The target is a bacterial SH3 domain-containing protein.

Target sequence: MQALITTAHHTDYPNPIAFRAGERVSIGHEDDEFPCWVRTLTADGNEGWAPLSLLTLAAEGEALAQQDYTARELDVVVGERVRVERELAGWLWAHNEAGQSGWIPASAIAPVS

Starting nanobody (VHH), numbered sequentially along the chain: EVQLVESGGGLVQAGGSLRLFCAASGFTFSDYDMAWLRQAPGKRREWVAMISRKGNIYYADSVKDRFTISRDNAKNTVSLQMNSLKPEDTAIYFCAAYLERGSGDLHGSDHWGQGTQVTVSS

The predicted pose of the binder on its target:
């Protein structure tokens, strides 16, 4: 699905959380507004938001990753074209023309009124 | 400059109480979920309590009914009242601020304090 960027997005977050299928992670609370996002701590000590749908709950506060995931965001500028692969709770997994991919807010392709 | 500064730690006898404070500056405090985490020697860091930007509260089972988290958005502070302290509560306690992932107001920034030591003697 092709889309045109209408609102720029930039991240200064240099170390997004990531995990691989089969990895055990610790989980915290779900996001109030977007409860499909859960606070996640990986074994290397990194933290971030991850989709609860990618995790199978195990013991209290622990889960097993069912798929690879990264919280990497994609920098985009107004007028840029991206391919949107999926949407999750206000975020889009998108690919730019340079072959880079990452999350952008859904509002980045929404009209500004 | 972003800062989270913890205070209120110290040495206390088992069964006693402490109140931790975290003072925040340099970011829009009301947009962040606030948390207390702890790390005991030789153990991984764990969540203790969280209070969302909307005021929803979560506790680890090990501290439920003994600890109370609260926040004051006017003063940019979060606190942790710790009652009925046990030796296993001994740890460095960290304040953390998490920017919510799906809010649409994202730079993806998390912030951490330096930690405050809590030691519970038996």

All structures here are models, and the binding effects estimated from them have not been tested experimentally.

The first design makes the binder edits D33E and S109V. In CDR1, D33 hydrogen-bonds to target H29, while S109 in CDR3 only grazes target Y13. The pair is predicted to weaken binding, so the starting nanobody remains the parent sequence, the best so far. Neither new side chain can be placed reliably, though glutamate may be too long to preserve the hydrogen bond.

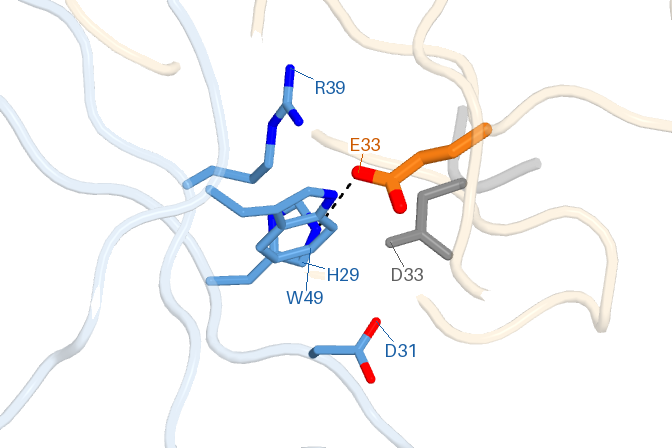
D33E near target H29, D31 and R39, with the old side chain gray, the new one orange and target residues blue. These views use one predicted model apiece and draw its polar contacts as dashes; the text counts only contacts that most of the models share.

D33K comes with Y98S in CDR3. Both original residues contact target H29, and Y98 also lies against target R39 and E47, hydrogen-bonding to the latter. This design is predicted to weaken binding and is dropped. Its geometry is uncertain, but serine probably cannot cover the surface that the tyrosine ring spans.

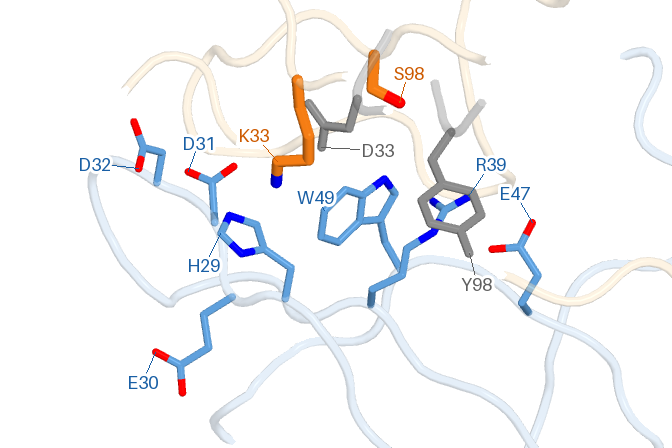
D33K and Y98S with target H29, R39 and E47.

R101P and H107S both alter CDR3. R101 rests on target W37 and W49 and forms a salt bridge with target E73, while H107 brushes target D12 and Y13. Together the edits are predicted to strengthen binding, and both enter the parent sequence. P101 nestles against target D31, F34, W37 and W49. S107 meets target Y13 and P16 and hydrogen-bonds to the backbone of target I17, and binder L106 gains a backbone hydrogen bond with target W49. A compact proline ring and a small serine may let the loop settle closer to this aromatic surface.

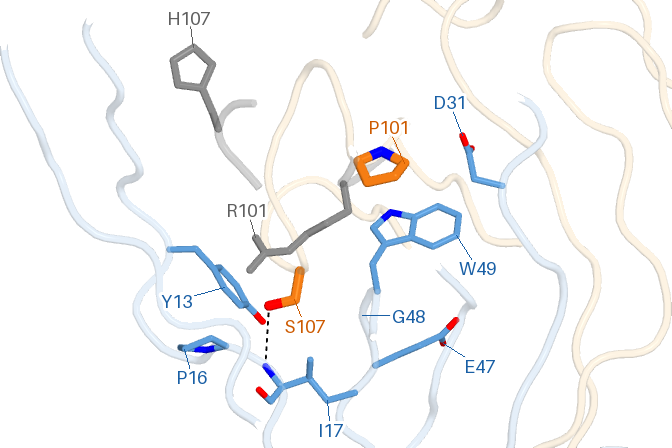
R101P and H107S among target Y13, P16, I17, D31 and W49.

The next design pairs N56D in CDR2 with the reversion S107H. N56 hydrogen-bonds to target D32, and S107 to the backbone of target I17. Binding is predicted to weaken, and neither edit is kept. D56 puts a negative charge beside target D32, while H107 touches target Y13, P16 and E73 without serine's bond. Repulsion and lost hydrogen bonding could both contribute.

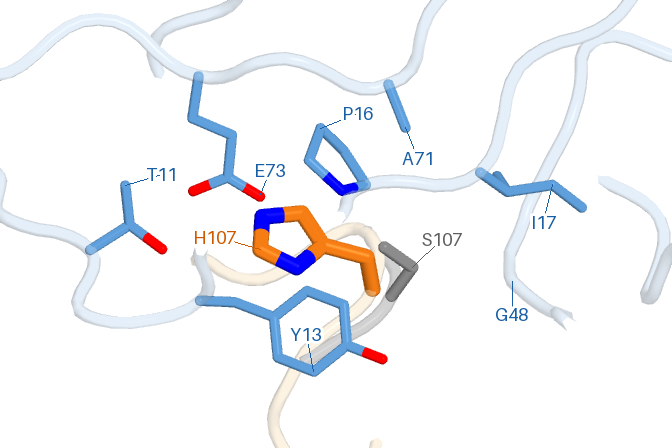
S107H beside target Y13, P16, I17 and E73.

P101F and G108Y place aromatic rings in CDR3, where P101 sits against target D31, F34, W37 and W49 and G108 skims target Y13. The combination is predicted to weaken binding greatly and is discarded. No dependable arrangement emerges for either ring. Their bulk may crowd the interface, or the loop may need the backbone shapes that proline and glycine favor.

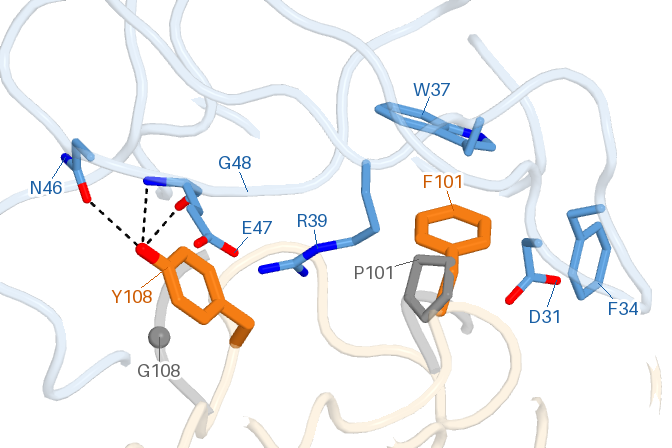
P101F and G108Y with target F34, W37, R39 and E47.

S52R replaces a CDR2 serine hydrogen-bonded to target D32, and D105N neutralizes a CDR3 charge near target E73. These edits are predicted to weaken binding, leaving the parent sequence unchanged. R52 forms salt bridges with target D31 and D32 and a hydrogen bond to target H29, while N105 makes only glancing contact. Binder D33 loses its own bond to that histidine, suggesting that arginine disrupts an existing polar network.

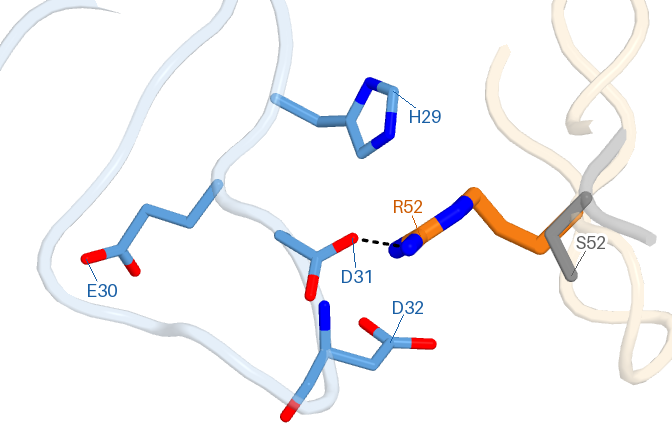
S52R next to target H29, D31 and D32.

In the design with D33Y and S107K, the outgoing aspartate bonds to target H29 and lies near the like-charged target D31, and the serine contacts target Y13, P16 and I17. Predicted binding weakens, so both edits are set aside. Y33 bonds to target D31 instead, and binder R53 loses its salt bridge to that residue. K107 touches target Y13 and makes a backbone hydrogen bond to target R39. The larger side chains may displace more useful contacts than they add.

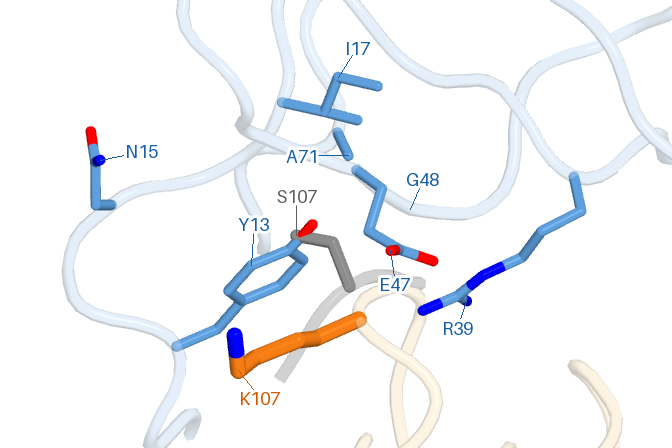
S107K near target Y13, I17 and R39.

G104Q and S109D change peripheral CDR3 residues: G104 scarcely reaches target H9, and S109 has no consistent partner. The design is predicted to strengthen binding and becomes the parent sequence. Q104 only brushes target H9, E73 and W91, and D109 still lacks a partner, so direct contacts do not explain the gain. The loop may shift, since binder L106 and S107 now engage target E73 while L106 gives up its backbone bond with target W49.

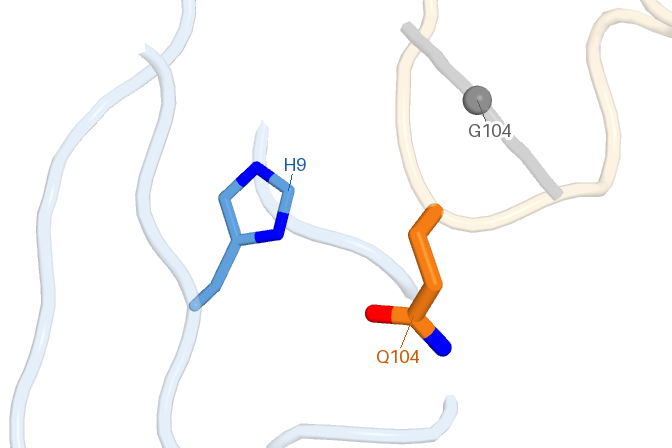
G104Q alongside target H9.

R53D and L106E introduce acids. R53 in CDR2 forms salt bridges with target D31 and E33, and L106 fills a pocket of target W37, A71, E73, W91 and W103. The pair is predicted to weaken binding sharply and is not retained. The new contacts are unresolved, but each edit plausibly costs something, one by facing acids with an acid and the other by burying charge among tryptophans.

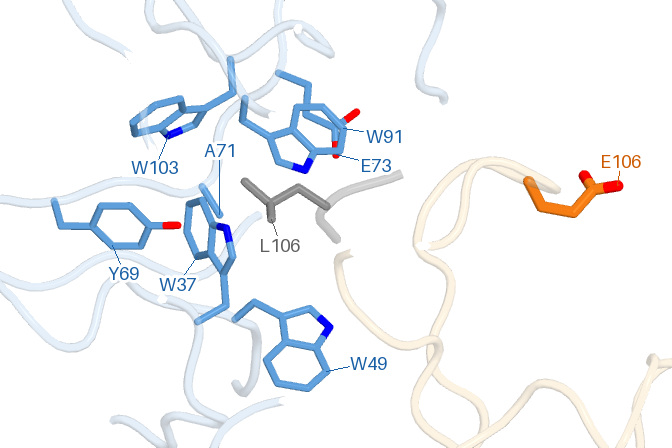
L106E, overlaid on the parent sequence's pose, among target W37, E73, W91 and W103.

D105I and S107G affect residues beside target E73, which lies near the charge of D105 and hydrogen-bonds with the backbone of S107. Binding is predicted to stay about the same, and the parent sequence stands. I105 lightly touches target E73 and W91, while the G107 backbone bonds to target Y13. The serine side chain seems dispensable here, unless the edits offset each other.

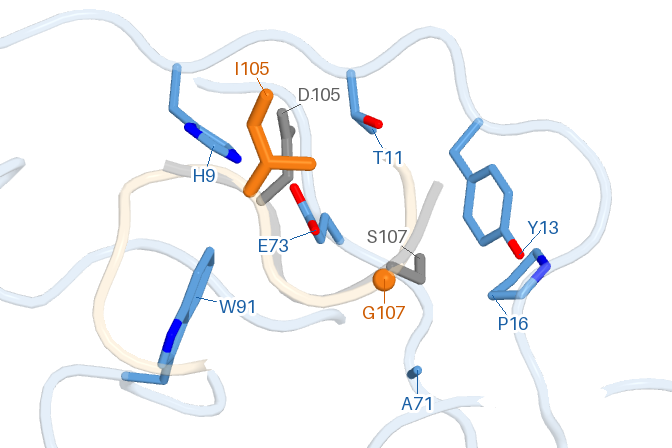
S107G and D105I with target Y13, E73 and W91.

N56L is combined with S103A. N56 donates a hydrogen bond to target D32, whereas S103 makes no lasting target contact. The edits are predicted to weaken binding and are dropped. L56 still lies against target D32 but has no side-chain donor, and A103 remains uninvolved, making the missing amide the likelier cause.

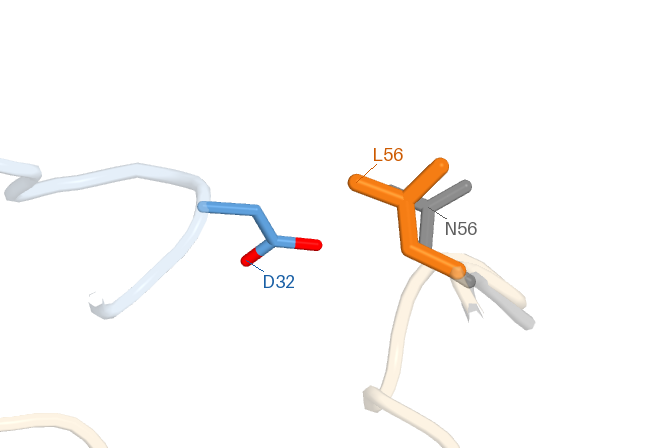
L56, introduced by N56L, beside target D32.

L106P and D110T replace the leucine in the target's tryptophan pocket and an aspartate that pairs with target R39 close to target E47. This design is predicted to weaken binding, so the parent sequence holds. P106 retains only target W91. T110 hydrogen-bonds to target R39 and E47, while framework R45 of the binder loses its bonds to target G45 and E47. An emptier pocket and lost salt bridges are both plausible costs.

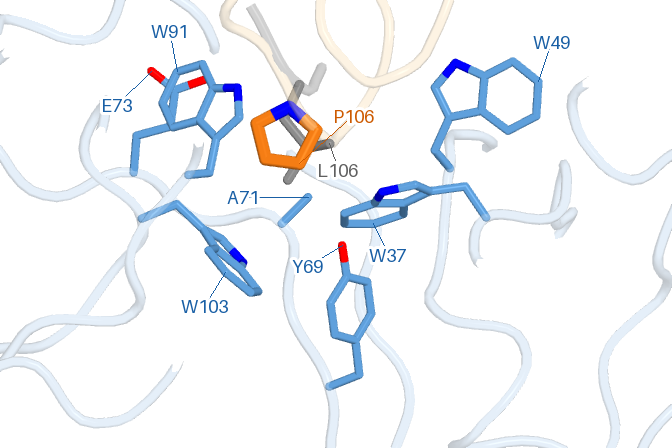
L106P with target W37, A71, W91 and W103.

E100G and D105K remove CDR3 acids that lie near target E33 and E73, respectively. They are predicted to strengthen binding, and both are carried forward. G100 only skims target D31 and W49, and K105 makes faint contact with target E73 and W91. With no new salt bridge, relief of repulsion is the likely explanation, though neither edit's share can be separated.

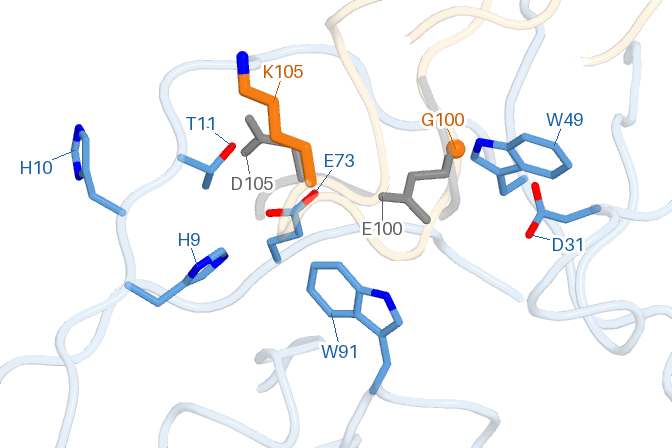
D105K and E100G near target D31, W49, E73 and W91.

M50Y enlarges a CDR2 residue resting on target H29, and S107F enlarges one that touches target Y13 and bonds through its backbone to target E73. The prediction is weaker binding, and neither edit stays. Y50 keeps the histidine contact, and F107 spreads over target N15, P16, I17, G48 and A71. However, binder D33 and Y98 lose their contacts with target H29, so crowding there may outweigh the added surface.

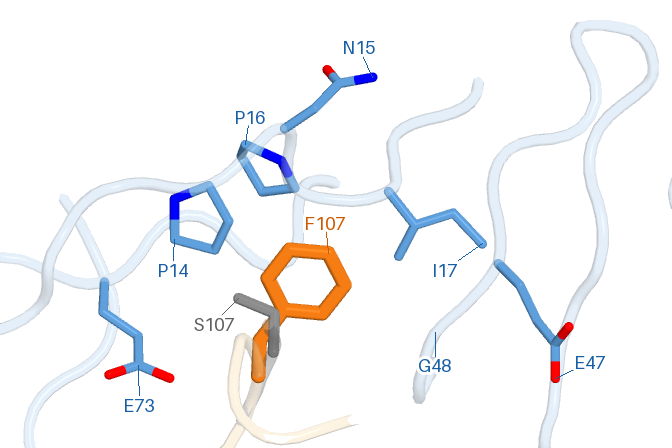
S107F among target N15, P16, I17, G48 and E73.

R53H and L106V change the arginine paired with target D31 and E33 and the leucine lodged among the target's tryptophans. Together they are predicted to weaken binding and are rejected. H53 has no stable partner, and V106 stays in the pocket but no longer reaches target W103. Both replacements appear too short, and histidine is also mostly uncharged.

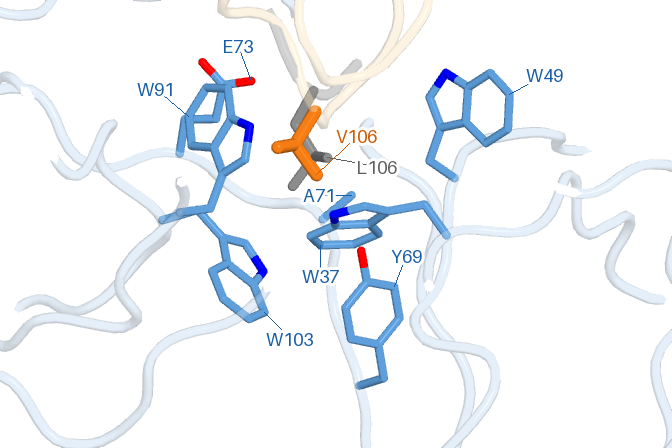
L106V with target W37, A71, W91 and W103.

Q104P and L106P add prolines to CDR3. Q104 lightly contacts target H9, E73, W91, P105 and S107, while L106 occupies the pocket and bonds through its backbone to target E73. Binding is predicted to weaken, and the parent sequence is kept. P104 remains peripheral. P106 touches target W37, W91 and W103 but loses target A71 and E73, probably in part because proline has no backbone NH to donate.

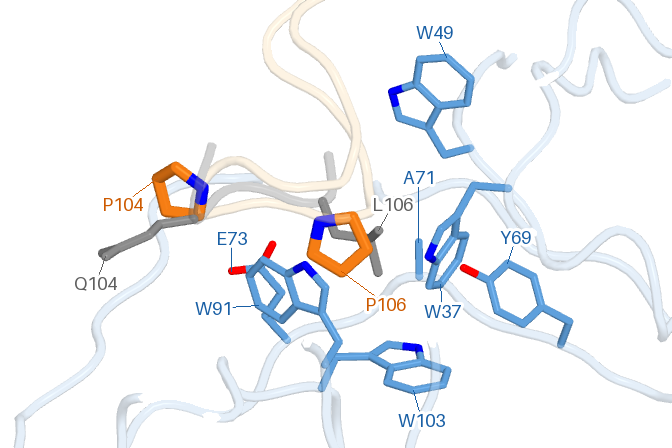
L106P and Q104P near target W37, E73, W91 and W103.

Y98F removes the hydroxyl from a tyrosine that lies on target H29, R39 and E47 and bonds to the last, and L106I moves the branch point of the pocket leucine. The design is predicted to weaken binding greatly and is discarded. I106 preserves the pocket contacts and adds a backbone bond with target W49, whereas F98 keeps only target R39. This points toward the hydroxyl, although a cost from isoleucine cannot be excluded.

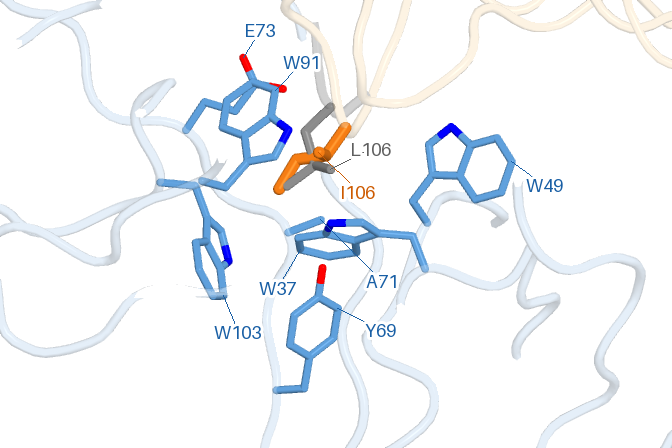
L106I among target W37, W49, E73, W91 and W103.

P101N accompanies D110E. P101 lies against target D31, F34, W37 and W49 with a backbone bond to target W91, and D110 pairs with target R39. The edits are predicted to weaken binding and are not adopted. N101 keeps only target D31 and F34. E110 preserves the salt bridge but presses against target E47, which loses its pairing with binder R45. Reduced aromatic contact and a misplaced charge may both matter.

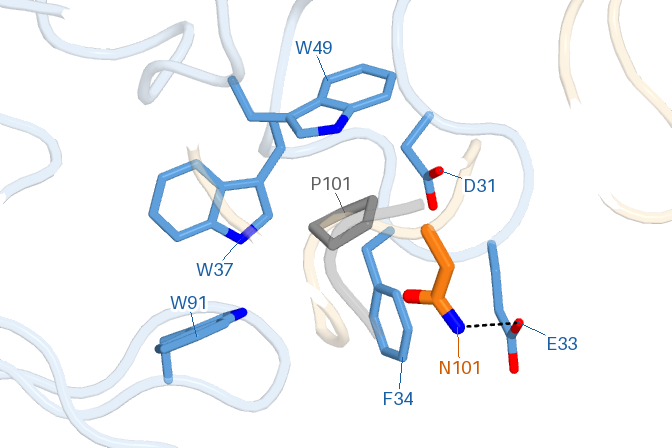
P101N beside target D31, F34, W37 and W49.

The best design carries R101P, H107S, G104Q, S109D, E100G and D105K, all in CDR3, and is predicted to bind far more strongly than the starting nanobody, with a confidently modeled interface.

Final sequence: EVQLVESGGGLVQAGGSLRLFCAASGFTFSDYDMAWLRQAPGKRREWVAMISRKGNIYYADSVKDRFTISRDNAKNTVSLQMNSLKPEDTAIYFCAAYLGPGSQKLSGDDHWGQGTQVTVSS

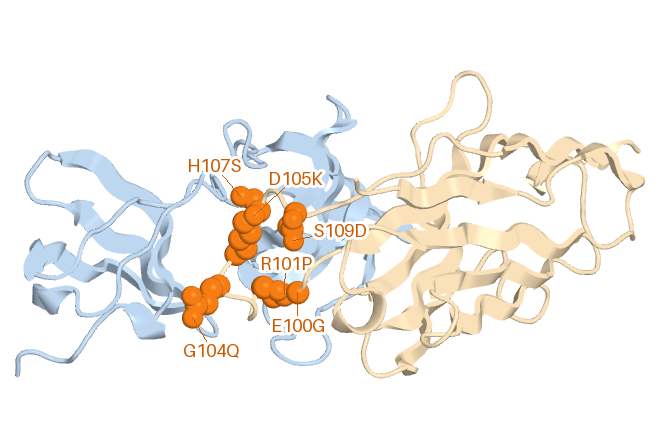
The final complex, with the target pale blue, the binder pale orange and side chains that differ from the start as orange spheres.

Against this target, the predictions favor a CDR3 that fits the aromatic surface closely, with proline at 101 against target F34, W37 and W49 and leucine at 106 among target W37, W91 and W103. They also favor tyrosine at 98 and aspartate at 110 where the loop meets target R39 and E47, and a small residue at 107. The binder's framework residues R45, W47 and W112 cover the neighboring target strands, though no design varies them.

Around target H29 and the acidic stretch from D31 to E33, the preferred binder residues are D33 and M50 against the histidine, S52 and N56 as compact donors to target D32, and R53 as a long, positive partner for target D31 and E33. Positions 100 and 105 appear better without negative charge.

The predictions disfavor acids facing the target's acids, charge or proline at 106, and added bulk at 33, 50, 52, 101 or 107, even when it brings new contacts. Because every design changes a pair of residues, these preferences for individual positions remain inferences.